# A nanobody against a putative transcriptional regulator from Actinomycetes

Target sequence: MAPAGDEQPSDHRVVCHLDQLLAERQMTLTELARRVGVTVVNLSVLKNDRARAVRFSTLTAICDVLECQPGDVFSVRPTDSPGPPDPSRDAAG

Starting nanobody, numbered sequentially along the chain: QVQLVESGGGLVQAEGSLRLSCLVSGDTRNYVSMGWYRQAPGKQREFVARISRSGSTFYADSVRGRFTISKDNSKKTLYLQMGSLQPEDTAVYYCRLLMYESYWGQGTQVTVSS

This is the structural model for those sequences.
């Protein structure tokens, strides 16, 4: 019994809102990564809901750069919610 | 389930003021933030202001110092106090509530005449 991939797509229900926060500030993921001091790849994994963890030091830096709080960056999807929203309806980003 | 209804838009002369309201209904106990966006004809929707669950605020540069976002949790209502209005503020203003996804109102027209 082998899983299909290297990563379980939904072993958690945390949703990252970096896309929205970046759009509000007209900031790119690359610029955020540079200011936070992490790789773009690390932030991309976080932004796309694939990260298994984030260091509090990284979270602090993100919040400092974006002038926000951890609760602005993450929310939790209910256990029986549908799925990610339709991309055509994601106008906030 | 979640519904947002904006009100308070209208026609106002330059340098005038308006207060927009957004009544929120449905189960929103886990919301992250609420905010206002606007869209002028032929333009993309742009961010105006947000207020976090904790009360922290953030404003677009074009409105900072002129607009104030606030909320009343007991009335489940989001506000935007708009002062020193200019013709370039003319747009449809949309209320937005963020939980694990975004919810949007239908919009209210604000027209600022010179």
């Amino acid at each position: 019994m082998a899983p299909a991939g290297d990563e379980q797509p939904s072993d958690h229900r945390v949703v990252c809102h970096l896309d929205q926060l970046l759009a509000e500030r007209q900031m790119t993921l690359t610029e955020l990564a540079r200011r936070v001091g992490v790789t773009v790849v690390n932030l991309s994994v976080l932004k796309n809901d694939r990260a298994r963890a984030v260091r509090f030091s990284t979270l602090t830096a993100i919040c400092d750069v974006l002038e926000c709080q951890p609760g602005d960056v993450f929310s939790v999807r209910p256990t029986d919610s549908p799925g990610p929203p339709d991309p055509s309806r994601d106008a906030a980003g | 389930q979640v519904q947002l209804v904006e009100s308070g838009g209208g026609l106002v002369q330059a340098e005038g003021s308006l207060r927009l309201s957004c009544l929120v209904s449905g189960d929103t106990r886990n919301y992250v933030s609420m905010g206002w966006y606007r869209q002028a004809p032929g333009k993309q929707r742009e961010f105006v202001a947000r207020i976090s669950r904790s009360g922290s605020t953030f404003y677009a540069d074009s409105v900072r110092g002129r607009f104030t976002i606030s909320k009343d949790n007991s009335k489940k209502t989001l506000y935007l106090q708009m002062g020193s209005l200019q013709p370039e503020d003319t747009a449809v203003y949309y209320c937005r509530l963020l939980m694990y996804e975004s919810y949007w109102g239908q919009g209210t027209q604000v027209t600022v005449s010179s």

Every structure and outcome here is computed, and none has been confirmed by experiment.

## CDR3 and CDR1 near target H17 and R77

Binder L98, in CDR3, rests against target H17. Is L98H a predicted upgrade over the starting design, the first incumbent?

Result: No, it is a downgrade. The mutant has no reliable pose to inspect, though the rigid, polar ring may fit poorly among its present neighbors.

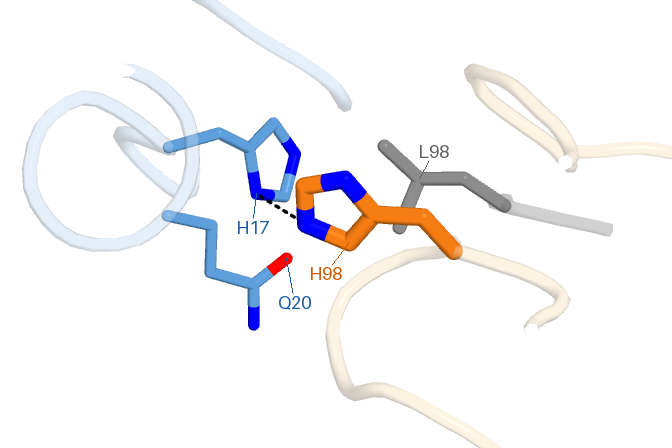
Swap L98H near target H17 and Q20, with the old side chain in gray, the new one in orange and target residues in blue. Each close-up shows one of several predicted models, with close polar atoms joined by dashes; only those that persist from model to model count as bonds in the text.

Binder Y100, also in CDR3, lies against target R77 and P78. Does Y100F improve predicted binding?

Result: No, it is on par. F100 keeps both contacts, suggesting that the hydroxyl adds little in this pose. Binder R96 loses its salt bridge to target E24 and leans on target Q20.

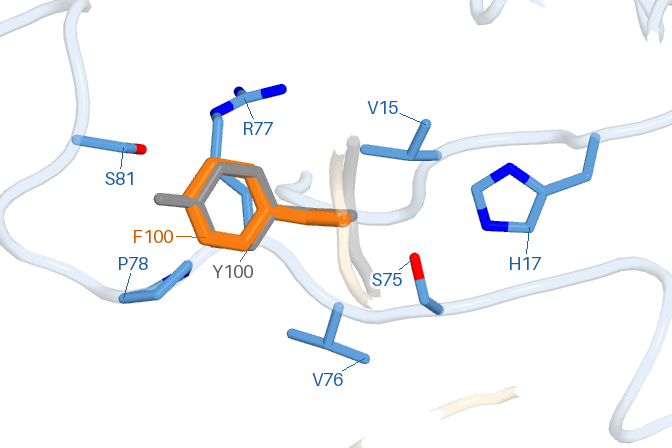
Swap Y100F near target V15, R77 and P78.

Does Y100R, replacing that same ring beside target R77 and P78, gain or lose predicted affinity?

Result: It loses affinity, and its placement is uncertain. A positive side chain next to target R77 may be repelled.

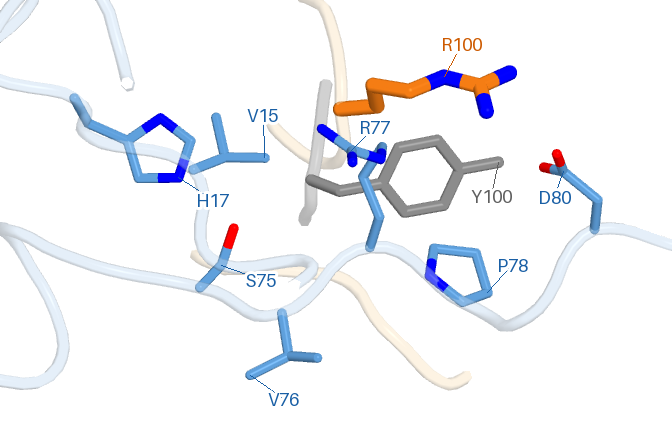
Swap Y100R near target R77, P78 and D80.

Is L98S, which removes the leucine touching target H17, a predicted upgrade?

Result: No, it is a sideways move. S98 hydrogen-bonds to target Q20, perhaps offsetting the lost packing. Binder R96 again trades its salt bridge for packing against Q20.

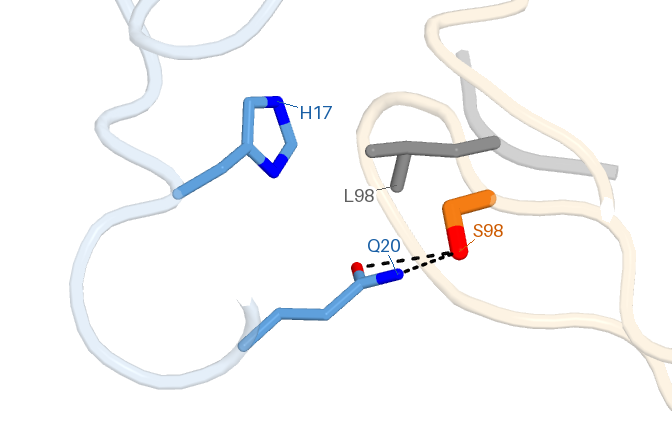
Swap L98S near target H17 and Q20.

Binder V32, in CDR1, sits against target D72. Does V32L improve predicted binding?

Result: No, it is a step backward, with no dependable pose. There may be too little room for the longer side chain.

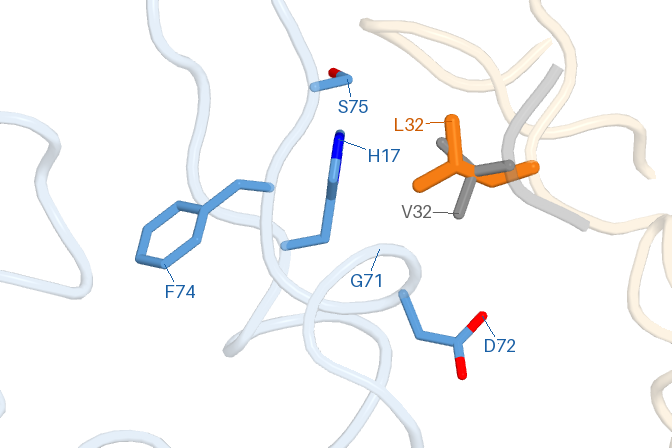
Swap V32L near target H17, G71 and D72.

## CDR3 from target Q20 to P78

Binder R96 hydrogen-bonds to target Q20 and forms a salt bridge with E24, while binder L98 touches target H17. Does R96N/L98H gain or lose predicted affinity?

Result: It gains affinity and becomes the incumbent. The pose shifts, and N96 makes no lasting contact, but H98 hydrogen-bonds to target H17 and packs against H17 and Q20. Binder V32, Y37 and R50 gain packing on target H17, E24 and Q20, respectively. R50 leaves the like charge of target R25 but loses a salt bridge to D72, and binder M99 loses its backbone bond to target S75.

Since L98H alone is unfavorable, shortening residue 96 may make room for the histidine. R96N is never tried alone, so its own share is unknown.

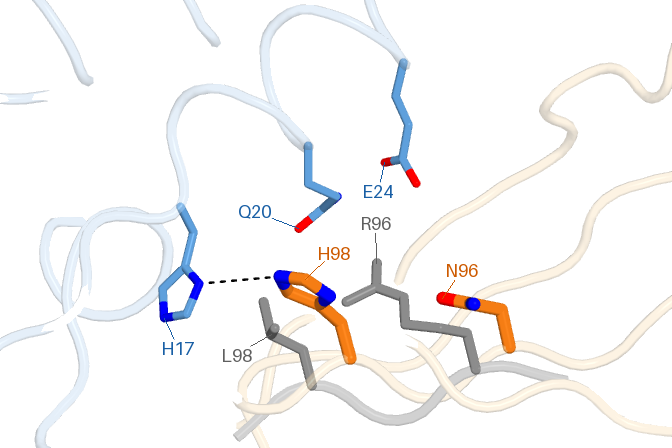
Swaps R96N/L98H near target H17, Q20 and E24.

In the new incumbent, binder Y100 still meets target R77 and P78. Is Y100S a predicted upgrade?

Result: No, it is a sideways move. The pose shifts and S100 only grazes target V15 and R77, suggesting that the tyrosine contributes little overall.

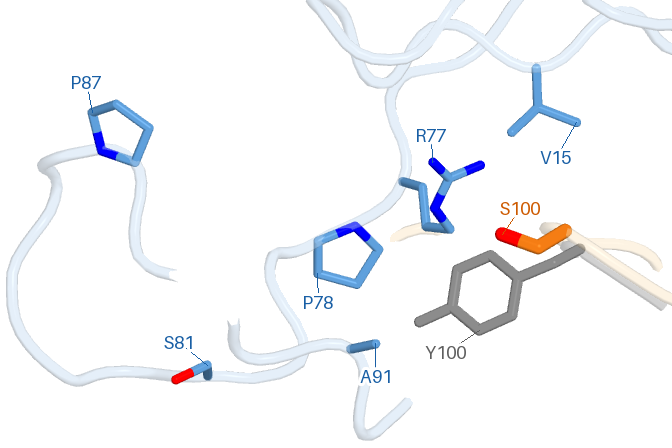
Swap Y100S near target V15, R77 and P78.

Does Y100P, putting proline in place of the ring at target R77 and P78, improve predicted binding?

Result: No, it is on par. In a shifted pose, P100 packs against target V15 and binder V32 loses contact with target D72. The small nonpolar contact may roughly balance the losses.

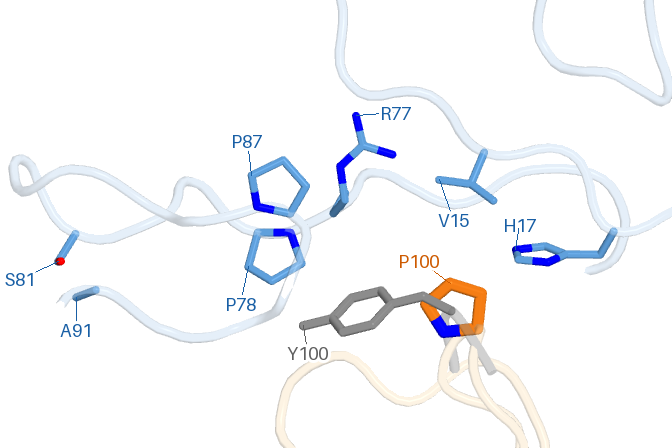
Swap Y100P near target V15, R77 and P78.

With R96N/L98H now in place, does Y100F, at the same R77 and P78 patch of the target, gain or lose predicted affinity?

Result: It gains affinity and is carried forward. The pose shifts, and F100 reaches target V15 and V76 as well as R77 and P78. Without the hydroxyl, the ring probably settles more easily onto this largely nonpolar surface. The same swap is neutral in the starting design, so its value depends on the rest of the binder.

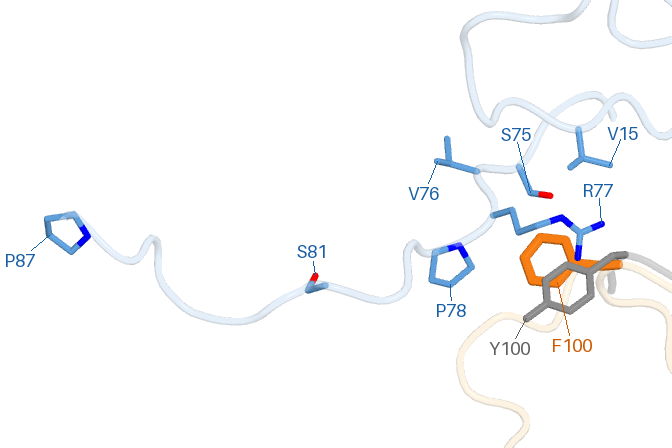
Swap Y100F near target V15, V76, R77 and P78.

## CDR1 and CDR2 along the target helices

Binder V32 now touches target H17, and binder S56, in CDR2, brushes target Q69. Is V32T/S56V a predicted upgrade?

Result: No, it is a large downgrade. T32 keeps the H17 contact, V56 packs against Q69, and binder S52 gains a hydrogen bond to target D72. These contacts do not explain the drop, and neither swap can be singled out.

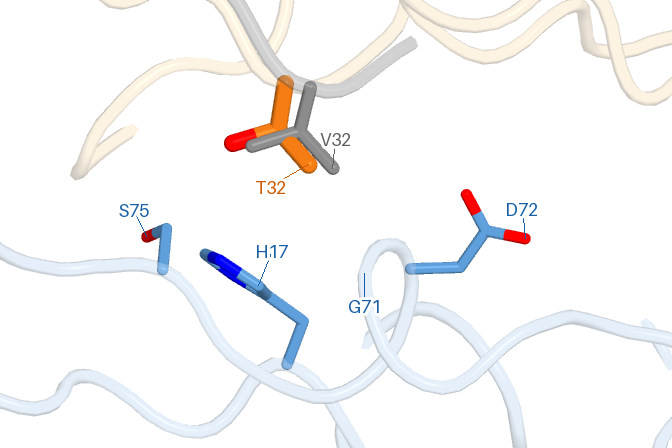
Swap V32T near target H17, G71 and D72.

Binder S33, in CDR1, is only just in reach of target Q20. Does S33L improve predicted binding?

Result: No, it is on par. L33 packs against target Q20 and L21, and the pose shifts. Binder R50 gains hydrogen bonds to the backbone of target L66 and E67, and binder S52 gains one to target D72. However, binder Y37 loses its hold on target E24, and R50 leaves Q20. The gains and losses appear to cancel.

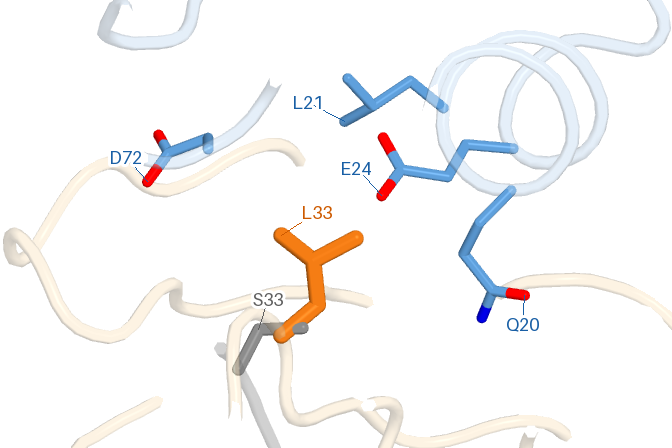
Swap S33L near target Q20, L21 and E24.

Binder R50, in CDR2, lies against target Q20 and E24 and forms a salt bridge with E24. Does R50N gain or lose predicted affinity?

Result: It loses a great deal. N50 still touches and hydrogen-bonds to E24, but the salt bridge and Q20 packing are gone, as are binder Y37's contacts with E24. A short, neutral amide probably cannot replace arginine's reach and charge.

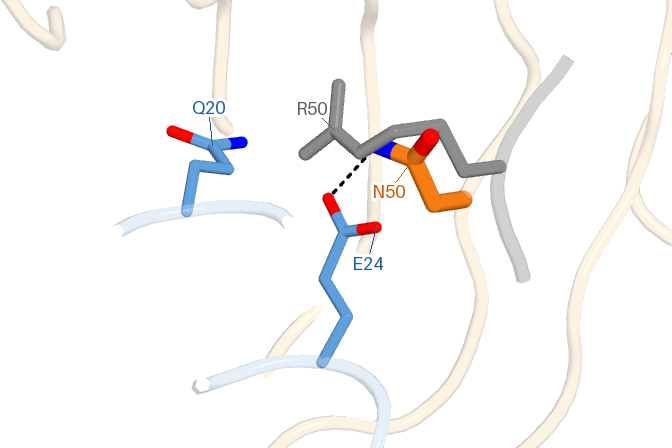
Swap R50N near target Q20 and E24.

Binder F58, in CDR2, rests on target R25 and E67. Is F58Y a predicted upgrade?

Result: No, it is a sideways move. Y58 keeps the R25 contact and loses the one with E67. The ring seems to do the work, with no benefit from the hydroxyl.

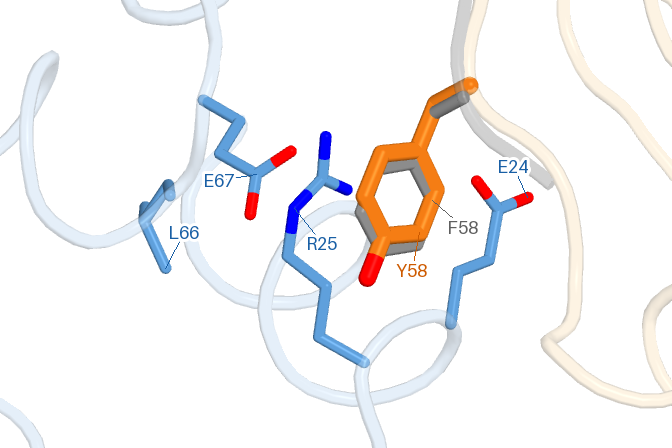
Swap F58Y near target R25 and E67.

## The aromatic positions in CDR3 and CDR2

Binder F100 covers target V15, V76, R77 and P78. Does F100V improve predicted binding?

Result: No, it is a step backward. The pose shifts and V100 reaches only R77. Valine is nonpolar too, but probably too small to span the patch.

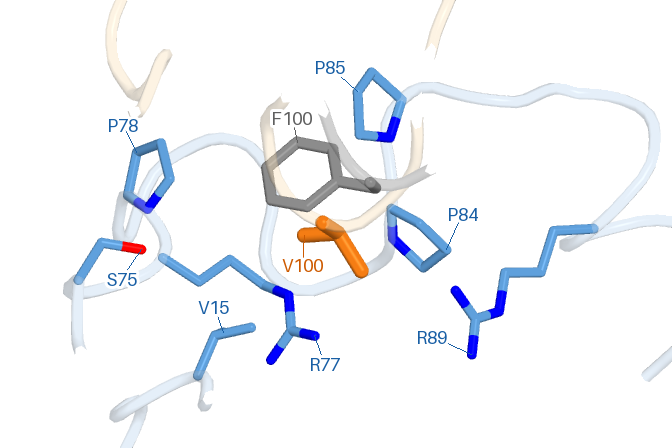
Swap F100V near target V15, R77 and P78.

Does F58V, removing the ring that meets target R25 and E67, gain or lose predicted affinity?

Result: It loses heavily, and no trustworthy pose emerges. Since tyrosine is tolerated here, the position likely needs a broad, flat ring against the long side chain of R25.

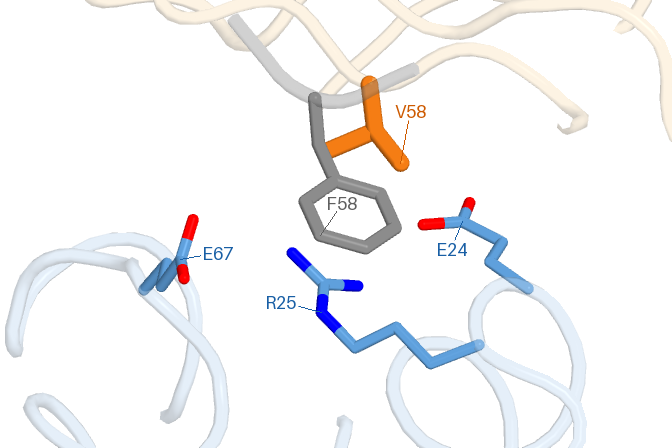
Swap F58V near target E24, R25 and E67.

## The loops around target D72, E24 and P78

Binder S52, in CDR2, makes only slight contact with target D72. Is S52G a predicted upgrade?

Result: Yes, it is an upgrade, and the mutant becomes the incumbent. G52 itself still only skims D72, but binder S56 now hydrogen-bonds to it. Glycine may give the loop the room or flexibility to bring that serine into position.

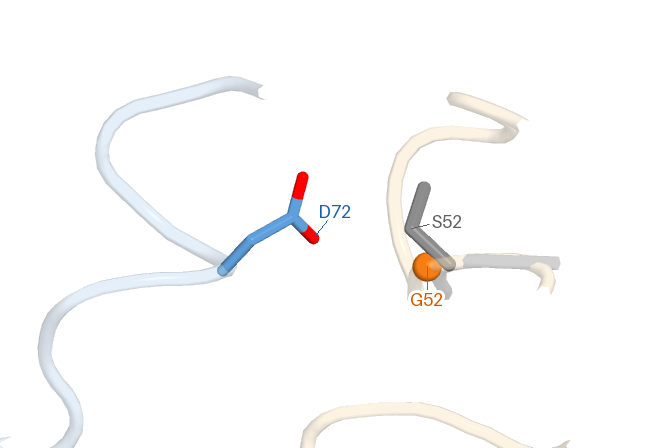
Swap S52G near target D72.

Binder R50 touches target Q20 and keeps its salt bridge to E24, while binder F100 now packs only against target R77. Does R50M/F100S improve predicted binding?

Result: No, it is a big step backward, and the mutant cannot be placed reliably. It gives up both a charge and a ring. Other swaps at each position are unfavorable on their own, so both may contribute.

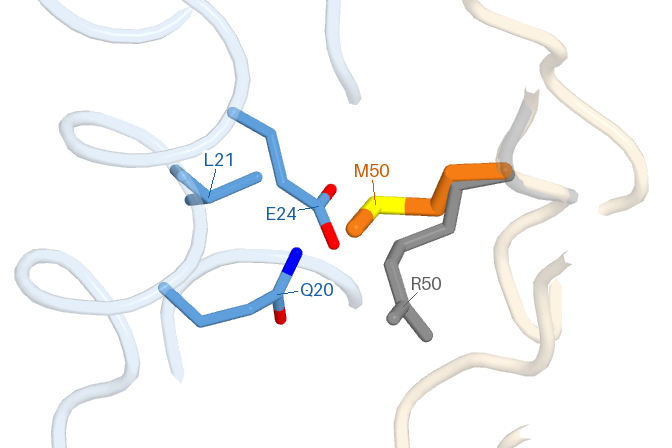
Swap R50M near target Q20, L21 and E24, with the mutant laid onto the earlier design's pose.

In CDR1, binder N30 touches target P78 and binder S33 grazes target Q20. Does N30D/S33H gain or lose predicted affinity?

Result: It loses a great deal. D30 keeps the P78 contact, while H33 packs against target L21 and D72 and hydrogen-bonds to Q20 and the D72 backbone. Binder H98 also bonds to Q20, but binder R50 loses its Q20 packing and moves near the like charge of target R25. That repulsion may outweigh the added bonds, though the two swaps cannot be separated.

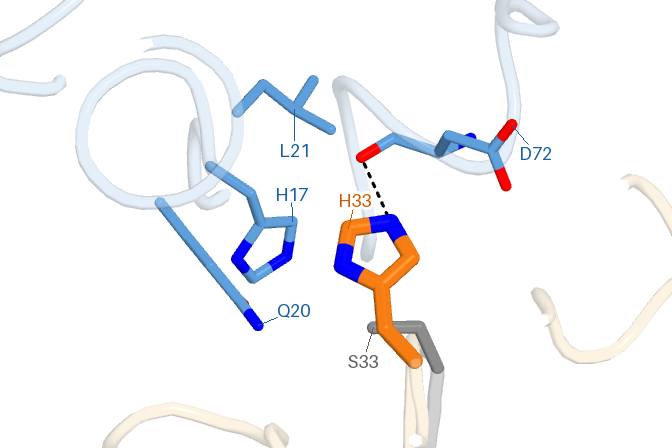
Swap S33H near target Q20, L21 and D72.

## The whole interface

The best design carries S52G/R96N/L98H/Y100F. It is predicted to bind far better than the start, with moderate confidence in the modelled interface.

Final sequence: QVQLVESGGGLVQAEGSLRLSCLVSGDTRNYVSMGWYRQAPGKQREFVARIGRSGSTFYADSVRGRFTISKDNSKKTLYLQMGSLQPEDTAVYYCNLHMFESYWGQGTQVTVSS

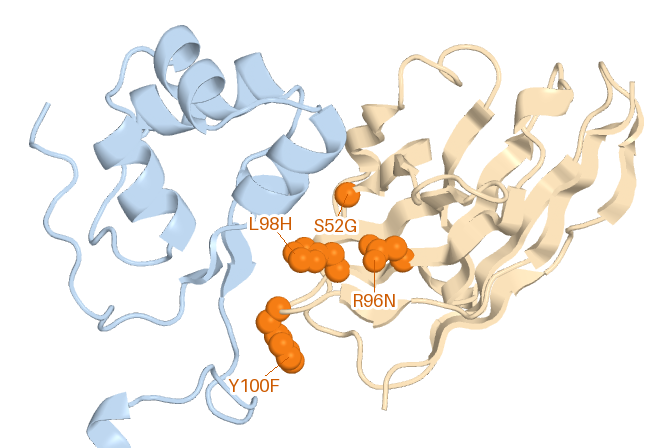
The final complex, with the target in pale blue, the binder in pale orange and side chains that differ from the start as orange spheres.

Around the target's helical Q20, E24 and R25, the predictions favor a long, positive side chain at binder position 50 and an aromatic ring at 58. R50 pairs with target E24, which the binder's framework residues Y37 and F47 also contact. Either phenylalanine or tyrosine serves at 58.

At target H17, they favor histidine at binder position 98, seen to help only together with asparagine at 96, and a compact valine at 32. Near target D72, they favor glycine at binder position 52, with S56 supplying the hydrogen bond. At target R77, phenylalanine is the best residue tried at binder position 100 once N96 and H98 are present, while binder N30 touches the neighboring target P78.

The predictions argue against removing the charge at 50 or the ring at 58, against leucine at 32, and against arginine or valine at 100. They also disfavor the pairs V32T/S56V and N30D/S33H, both of which add contacts yet fare much worse.